# Side-chain requirements of a nanobody against ribosomal protein uS15

The target was small ribosomal subunit protein uS15 from *Thermomicrobium roseum*.

Target sequence: MALYKAQKAAIIEQFRQHENDTGSTEVQVALLTERINILTEHLREHKHDYHSRRGLMKLVGQRRRLLRYLKRTDAQRYQALIQRLGLRG

Starting nanobody, numbered sequentially along the chain: EVQLVESGGGVVQPGGSLRLSCAASGFTLSSHFSYWYRQAAGIERELIASILSFGSTDYVDSVKGRFTISRDNSENTMYLQMNSLRAEDTGLYYCATLAFLRGAIRMVWGQGTLVTVSS

Computed backbone of the complex, before any changes:
């Protein structure tokens, strides 16, 4: 938990929607995306790590639900977010 | 083995420029969010710049307009171009990324490269 504080702060600062935002949809999607990218690279070289693959699928599901929510509630923020992270709309 | 190696530090006069390099091995740099930190004597490391996997960049206020983070994917290397250097920019500069190591996502640091700004 403490090991990621500085990295989380960078993501929070870059994606926050207001001064005190540490948990908005954009922040959560960005944090999930970093973890998803790392696990995806790991699994390319370790195809039989089924435990990590299950973890990856859970993270992808979480991000998909947050993105669907954002698209439904604020399409402009959704478009900006996916463009910044290189995700498909 | 996942490794980051910084280089390019040195002694420079106020107003001068330096370009730091962060060479990555054991992983593909463009697949990661990557960061530059610095540490002045007696102070905790501070984040100064970030570059995301698709190229978005961000900076802390104290370096905006003076520092530029970039990445050369063909060399698997990240850079920090530092212009208009000031005495308060003196410190150890580290690159960092998150990587999957020993069953968990962990922070990987380089050894640091020293930047001294003095007249």
């Amino acid at each position: 938990m403490a090991l990621y504080k500085a990295q989380k702060a960078a993501i929070i600062e870059q994606f926050r929607q207001h001064e005190n935002d540490t948990g908005s949809t954009e922040v959560q999607v960005a944090l999930l995306t970093e973890r998803i990218n790392i696990l995806t690279e790991h699994l390319r070289e370790h195809k039989h790590d089924y435990h990590s693959r299950r973890g990856l699928m859970k993270l992808v599901g979480q991000r998909r639900r947050l993105l669907r929510y954002l698209k439904r509630t604020d399409a402009q923020r959704y478009q900006a977010l996916i463009q910044r992270l290189g995700l498909r709309g | 083995e996942v490794q980051l190696v910084e280089s390019g530090g040195g002694v420079v006069q106020p107003g001068g420029s330096l370009r730091l390099s962060c060479a990555a091995s054991g992983f593909t740099l463009s697949s990661h969010f990557s960061y530059w930190y610095r540490q002045a004597a007696g102070i905790e490391r501070e984040l100064i710049a970030s570059i995301l996997s698709f190229g978005s960049t961000d900076y802390v206020d104290s370096v905006k307009g003076r520092f530029t983070i970039s990445r050369d994917n063909s060399e698997n290397t990240m850079y920090l171009q530092m212009n208009s250097l000031r005495a308060e920019d003196t410190g150890l500069y580290y690159c960092a990324t998150l990587a999957f190591l020993r069953g968990a996502i962990r922070m990987v640091w380089g050894q640091g490269t020293l930047v001294t700004v003095s007249s």

All structures and changes in binding described here were predicted by computation, and none was measured.

## Round 1. Tyr35Trp + Leu52Gly

The predicted effect of Tyr35Trp + Leu52Gly was to weaken binding greatly relative to the starting design. In the binder, Tyr35 of CDR1 had rested against target Gln7 and hydrogen-bonded to target Glu34, while Leu52 of CDR2 had met target Phe15. The variant could not be placed reliably. Tryptophan lacks the hydroxyl and glycine the entire side chain, so either loss may have mattered.

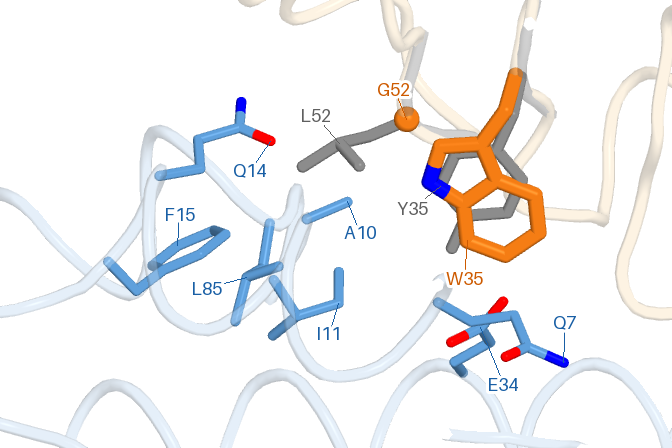
Tyr35Trp + Leu52Gly overlaid on the earlier pose, with old side chains gray, new ones orange, and target residues, including Gln7, Phe15 and Glu34, blue. Here and below, any dashes link polar atoms that lie close in one sampled model; the description keeps to bonds found in a majority of the models.

## Round 2. Phe33Arg + Phe54Asp + Arg106Trp

The Phe33Arg + Phe54Asp + Arg106Trp change severely hurt modelled binding. Binder Phe33 had lain against target Ile11 and Glu34, and binder Phe54 against target Leu85 and Gly86; binder Arg106 had no stable partner. No credible complex emerged, perhaps because charges replaced two rings at largely nonpolar contacts.

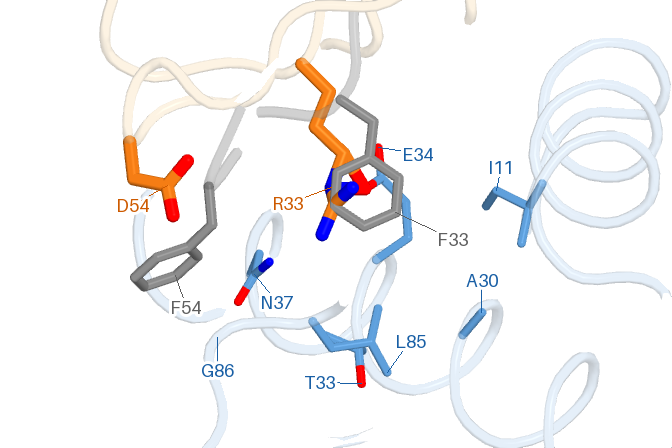
Phe33Arg + Phe54Asp near target Ile11, Glu34 and Leu85.

## Round 3. Met107Ser

The Met107Ser variant was expected to bind more tightly than the starting design, and it became the best design so far. Methionine at this CDR3 position had simply leaned on target Gln7. Serine hydrogen-bonded to that residue and to the backbone of target Leu3 and Tyr4, probably because a short polar side chain could approach the main chain closely. Binder Tyr37 also gained a hydrogen bond to the backbone of target Ala6, and binder Asp58 a salt bridge with target Arg84.

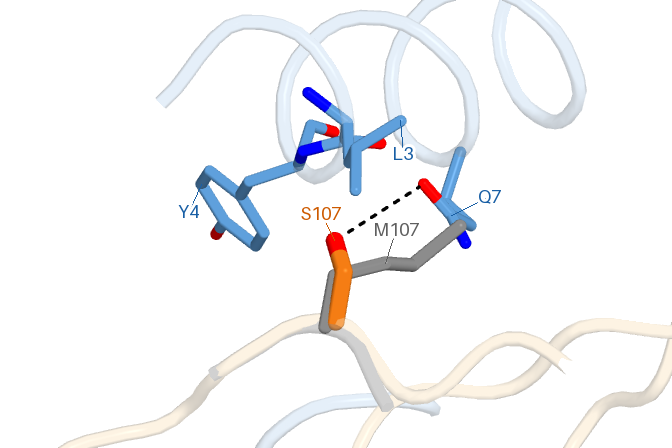
Met107Ser beside target Leu3, Tyr4 and Gln7.

## Round 4. Ser31Asn + Ala99Leu

Owing to Ser31Asn + Ala99Leu, the modelled complex weakened markedly. Both positions only grazed the target before and after, 31 around Asn37 and Glu41, and 99 at Ile38. The binder nevertheless shifted, and its Thr28 and His32 lost their hydrogen bonds to target Glu41. The local contacts did not explain this movement.

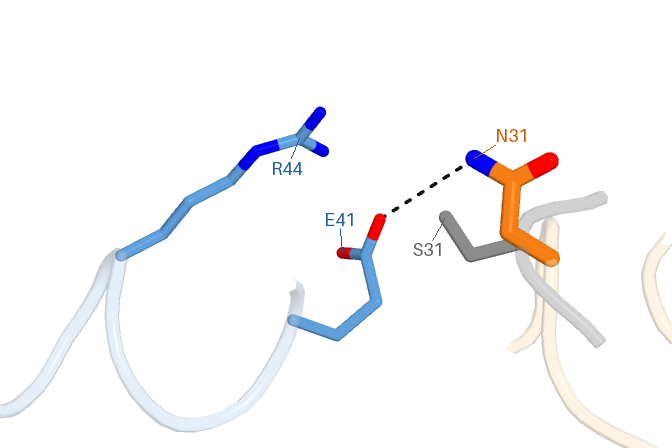
Ser31Asn near target Glu41 and Arg44.

## Round 5. Phe27Lys + Tyr35Ser + Leu52Val

When Phe27Lys + Tyr35Ser + Leu52Val was introduced into the best design so far, predicted binding declined steeply. In a shifted pose, binder Lys27 formed a salt bridge with target Glu45. However, Ser35 lost the tyrosine's hydrogen bond to target Glu34, and Val52 no longer reached target Phe15. The new charge pair apparently could not compensate for two shortened side chains.

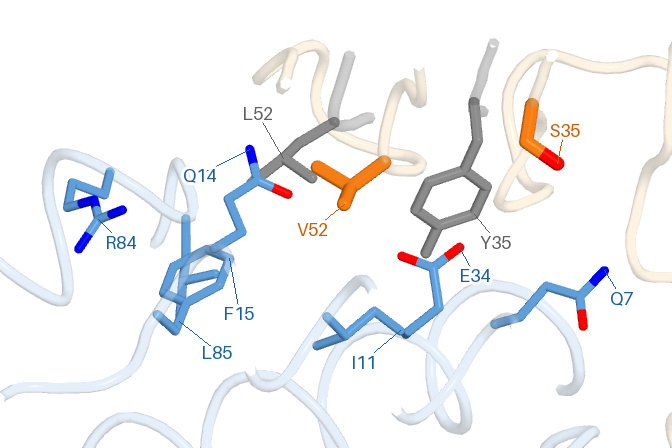
Tyr35Ser + Leu52Val with target Gln7, Phe15 and Glu34.

## Round 6. Ser56Asp + Phe100Gln

Ser56Asp + Phe100Gln was evaluated for its effect on binding, and the prediction was strongly unfavorable. Binder Ser56 had hydrogen-bonded to the backbone of target Arg84, and Phe100 in CDR3 had covered target Leu39 and His42. No dependable pose was obtained. Aspartate cannot donate a hydrogen bond as serine does, and glutamine offers less nonpolar surface, so both were plausible causes.

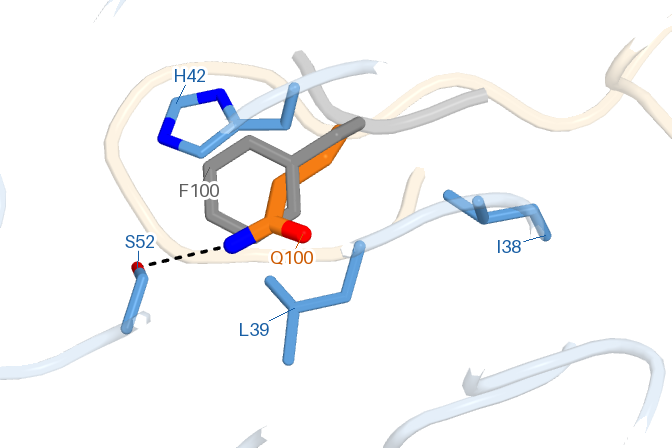
Phe100Gln beside target Leu39 and His42.

## Round 7. Phe33Leu + Asp58Arg

What Phe33Leu + Asp58Arg did to computed binding was weaken it sharply. Binder Phe33 had contacted target Ile11, Thr33 and Glu34, while binder Asp58 had touched target Gln14 and paired with target Arg84. The variant's placement was uncertain. Leucine may have underfilled the ring's site, or the two arginines may have repelled each other.

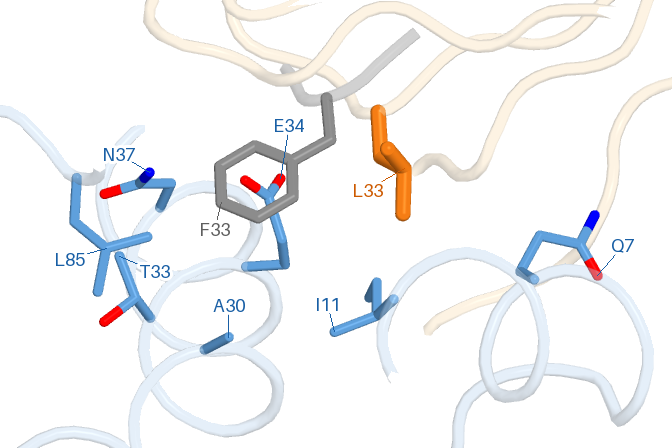
Phe33Leu among target Ile11, Thr33 and Glu34.

## Round 8. Asp58Tyr

The Asp58Tyr mutation hurt predicted binding considerably. Tyrosine at this CDR2 position spread over target Ala10, Glu13 and Gln14 but gave up the salt bridge with target Arg84. The binder moved, and its Thr28 and His32 lost their bonds to target Glu41. In this background, the ring seemed to be accommodated at the expense of contacts elsewhere.

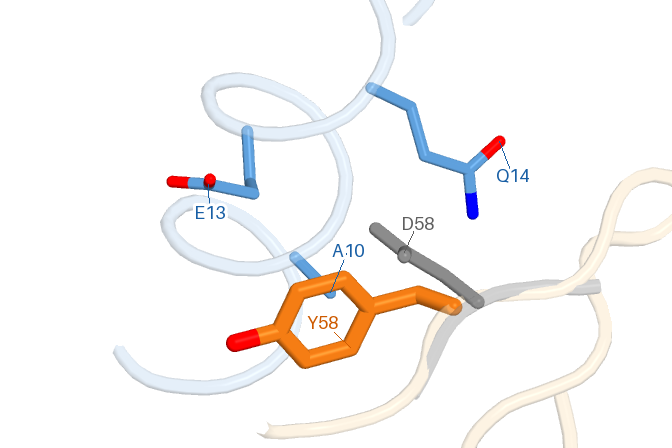
Asp58Tyr near target Ala10, Glu13 and Gln14, with the old binder overlaid on the new pose.

## Round 9. Ser107Asp

The Ser107Asp variant was expected to bind far more weakly than the best design so far. Serine had hydrogen-bonded to target Gln7 and the nearby backbone, whereas aspartate yielded no trustworthy pose. A larger, charged group presumably could not reproduce the close fit of the hydroxyl.

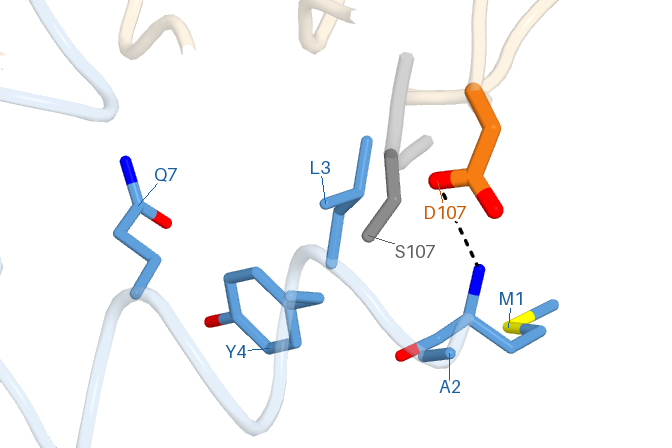
Ser107Asp beside target Leu3, Tyr4 and Gln7.

## Round 10. Leu52Tyr

Owing to Leu52Tyr, the complex was predicted to weaken greatly. Leucine had contacted target Phe15, but tyrosine settled against target Ile11 and Glu34 in an altered pose. Target Glu34 gained hydrogen bonds with binder Phe33 and Ser53 while losing the one with binder Tyr35. The ring was probably too large for the leucine's site.

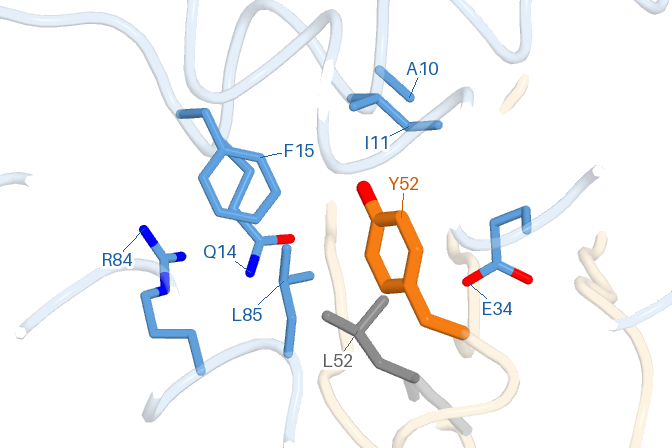
Leu52Tyr with target Ile11, Phe15 and Glu34.

## Round 11. Ser31Asn + Leu98Arg

When Ser31Asn + Leu98Arg was introduced, predicted binding improved, and both mutations were carried forward. Asn31 in CDR1 hydrogen-bonded to target Glu41, which serine had only brushed. Arg98 in CDR3 gave up the leucine's contacts with target Tyr4 and Ile38 but formed a salt bridge with target Glu34, which lost its bond to binder Tyr35. Either new polar contact could have supplied the gain.

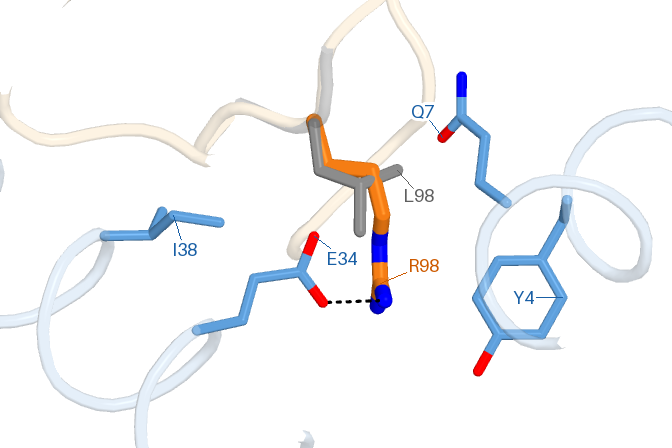
Leu98Arg among target Tyr4, Gln7, Glu34 and Ile38.

## Round 12. Asn31Asp + Tyr35Lys + Phe54Leu

Asn31Asp + Tyr35Lys + Phe54Leu was assessed for binding, and the computed verdict was highly unfavorable. No reliable complex was found. Aspartate may have been repelled by target Glu41, the asparagine's former partner. The other mutations removed rings that had rested on target Gln7 and Ala10 and on target Leu85 and Gly86, so the cause could not be isolated.

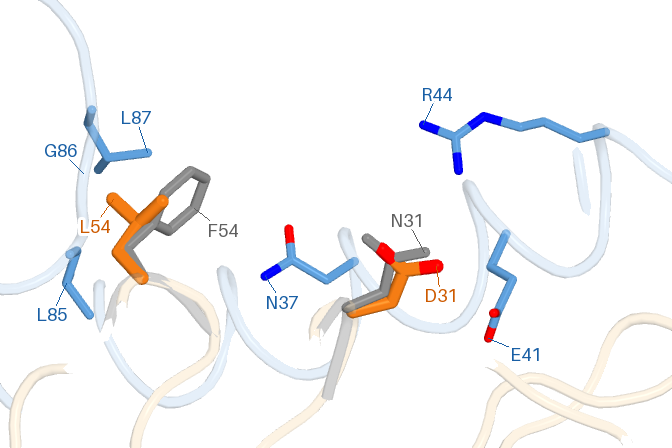
Asn31Asp + Phe54Leu overlaid on the earlier pose, near target Glu41 and Leu85.

## Round 13. His32Arg + Asp58Tyr + Ser107Gln

The modelled effect of His32Arg + Asp58Tyr + Ser107Gln was to weaken binding substantially. Binder positions 32 and 107 lost their hydrogen bonds to target Glu41 and Gln7, respectively, and binder Asn31 also released Glu41. Tyr58 met target Ala10 and Glu13 in place of Gln14. The longer arginine and glutamine seemed poorly suited to these short polar contacts.

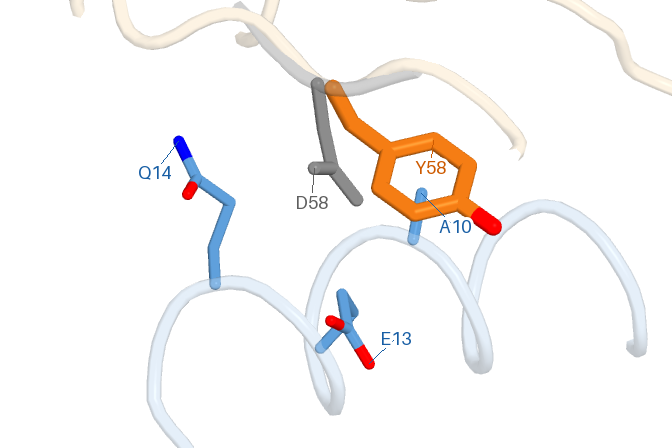
Asp58Tyr near target Ala10, Glu13 and Gln14, with the old binder superposed on the new pose.

## Round 14. Ile105Tyr

The Ile105Tyr change badly hurt predicted binding. This CDR3 isoleucine had nestled against target Arg35 and Ile38, and the variant had no convincing pose. The helix surface there probably suited a compact aliphatic group better than a long aromatic one.

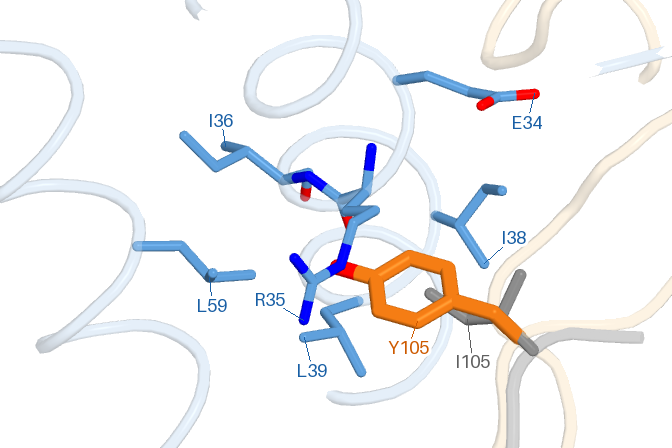
Ile105Tyr overlaid on the earlier pose, beside target Arg35 and Ile38.

## Round 15. Tyr35Phe + Ser56Thr + Val108Ile

Much weaker binding was expected of Tyr35Phe + Ser56Thr + Val108Ile than of the best design so far. In the binder, Tyr35 had contacted target Gln7 and Ala10, Ser56 had bonded to the backbone of target Arg84, and Val108 had scarcely reached target Gln7. Although each mutation was conservative, the variant could not be positioned with confidence, a result the earlier contacts did not explain.

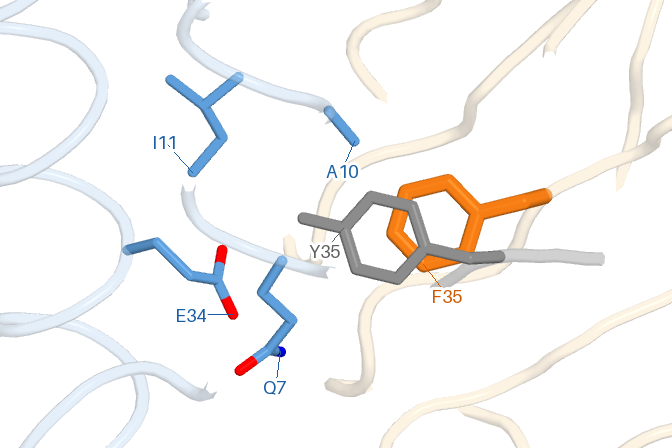
Tyr35Phe with target Gln7, Ala10 and Glu34.

## Round 16. Asp58Thr

With Asp58Thr, the computed complex weakened drastically. By this stage binder Asp58 lay against target Gln14 without its earlier salt bridge, yet threonine left the pose unresolved. That modest contact offered no clear reason for so large an effect.

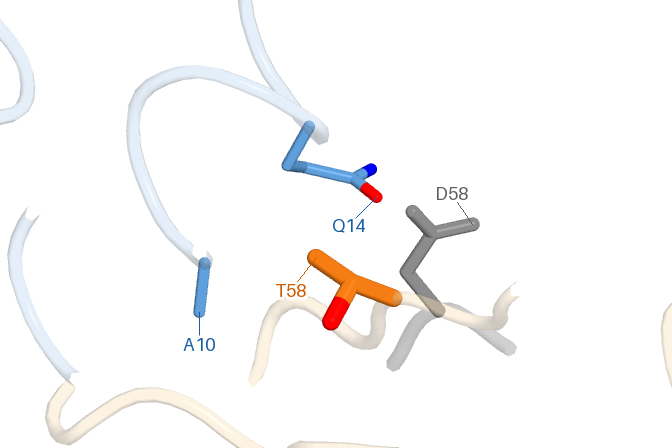
Asp58Thr near target Ala10 and Gln14.

## Round 17. Phe54Gly + Asp58Tyr + Arg98Leu

When Phe54Gly + Asp58Tyr + Arg98Leu was introduced, predicted binding improved greatly, and the variant became the best design so far. Leu98 traded the arginine's salt bridge for renewed contact with target Tyr4 and Ile38, and binder Tyr35 regained its hydrogen bond to target Glu34. Tyr58 lay along target Glu13 and Gln14 and hydrogen-bonded to the former, while Gly54 relinquished target Leu85 and Gly86.

Tyr58 had fared poorly in rounds 8 and 13, both with binder Phe54 present. Removing that ring may have freed CDR2 to seat the tyrosine, although no variant tested this separately.

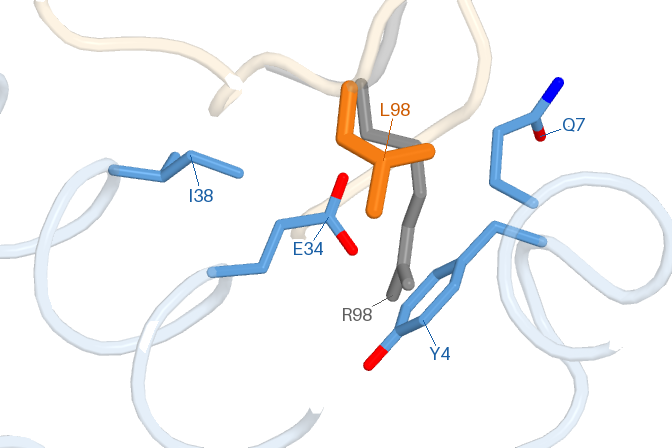
Arg98Leu among target Tyr4, Gln7, Glu34 and Ile38.

## Round 18. Leu98Ala + Ser107Met

Leu98Ala + Ser107Met was evaluated, and its predicted effect on binding was very unfavorable. Alanine only skimmed target Gln7, Glu34 and Ile38, where leucine had fitted closely. Methionine touched target Leu3 and Gln7 but lost the serine's hydrogen bond. Both mutations probably contributed, and round 3 had already favored serine over methionine.

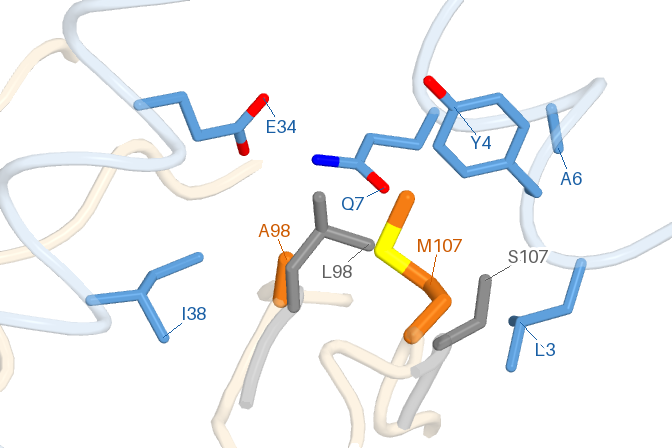
Leu98Ala + Ser107Met with target Leu3, Gln7, Glu34 and Ile38.

## Round 19. Tyr35Met + Phe100Ser

What Tyr35Met + Phe100Ser did to modelled binding was weaken it severely. Binder Tyr35 had engaged target Gln7, Ala10, Ile11 and Glu34, and binder Phe100 had covered target Leu39 and His42. No well-defined pose remained, plausibly because two separate patches lost their aromatic partners at once.

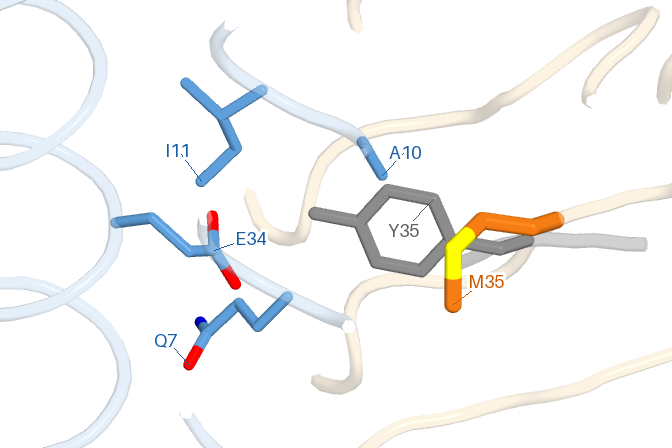
Tyr35Met beside target Gln7, Ala10, Ile11 and Glu34.

## The resulting design and the target's preferences

The best design overall came from round 17. It differed from the start by Ser31Asn + Phe54Gly + Asp58Tyr + Met107Ser and was predicted to bind far better, with a confidently modelled interface.

Final sequence: EVQLVESGGGVVQPGGSLRLSCAASGFTLSNHFSYWYRQAAGIERELIASILSGGSTYYVDSVKGRFTISRDNSENTMYLQMNSLRAEDTGLYYCATLAFLRGAIRSVWGQGTLVTVSS

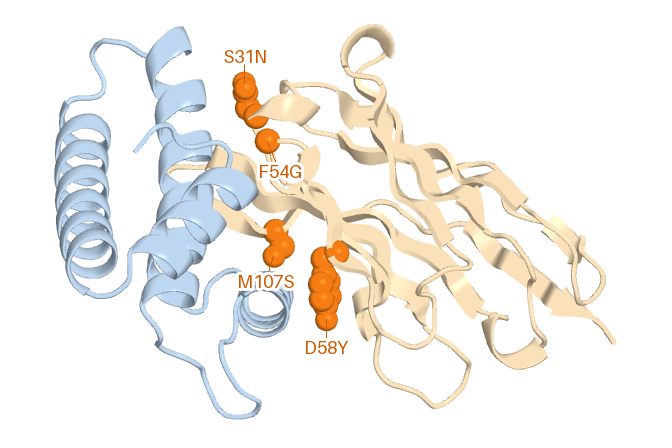
The final complex, with the target pale blue, the binder pale orange and side chains that differ from the start as orange spheres.

The predictions favored a binder that covered the target's helices with closely sized nonpolar and aromatic groups. Binder Phe33 and Tyr35 supplied rings near target Ile11 and Glu34, and binder Phe100 another at target Leu39 and His42, although these were only mutated alongside other positions. Aliphatic residues were favored elsewhere, with binder Leu52 against target Phe15 and binder Leu98 and Ile105 around target Tyr4 and Ile38.

Around this core, the models favored hydrogen bonds from binder Thr28, Asn31 and His32 to target Glu41, and from small serines at binder positions 56 and 107 to the backbone of target Arg84 and to target Gln7. Tyrosine at binder position 58 was favored only in the design that also carried Gly54. The predictions argued against bulky rings at binder positions 52 and 105, longer or charged residues at 107, and combinations that stripped aromatic surface from 33, 35 or 100.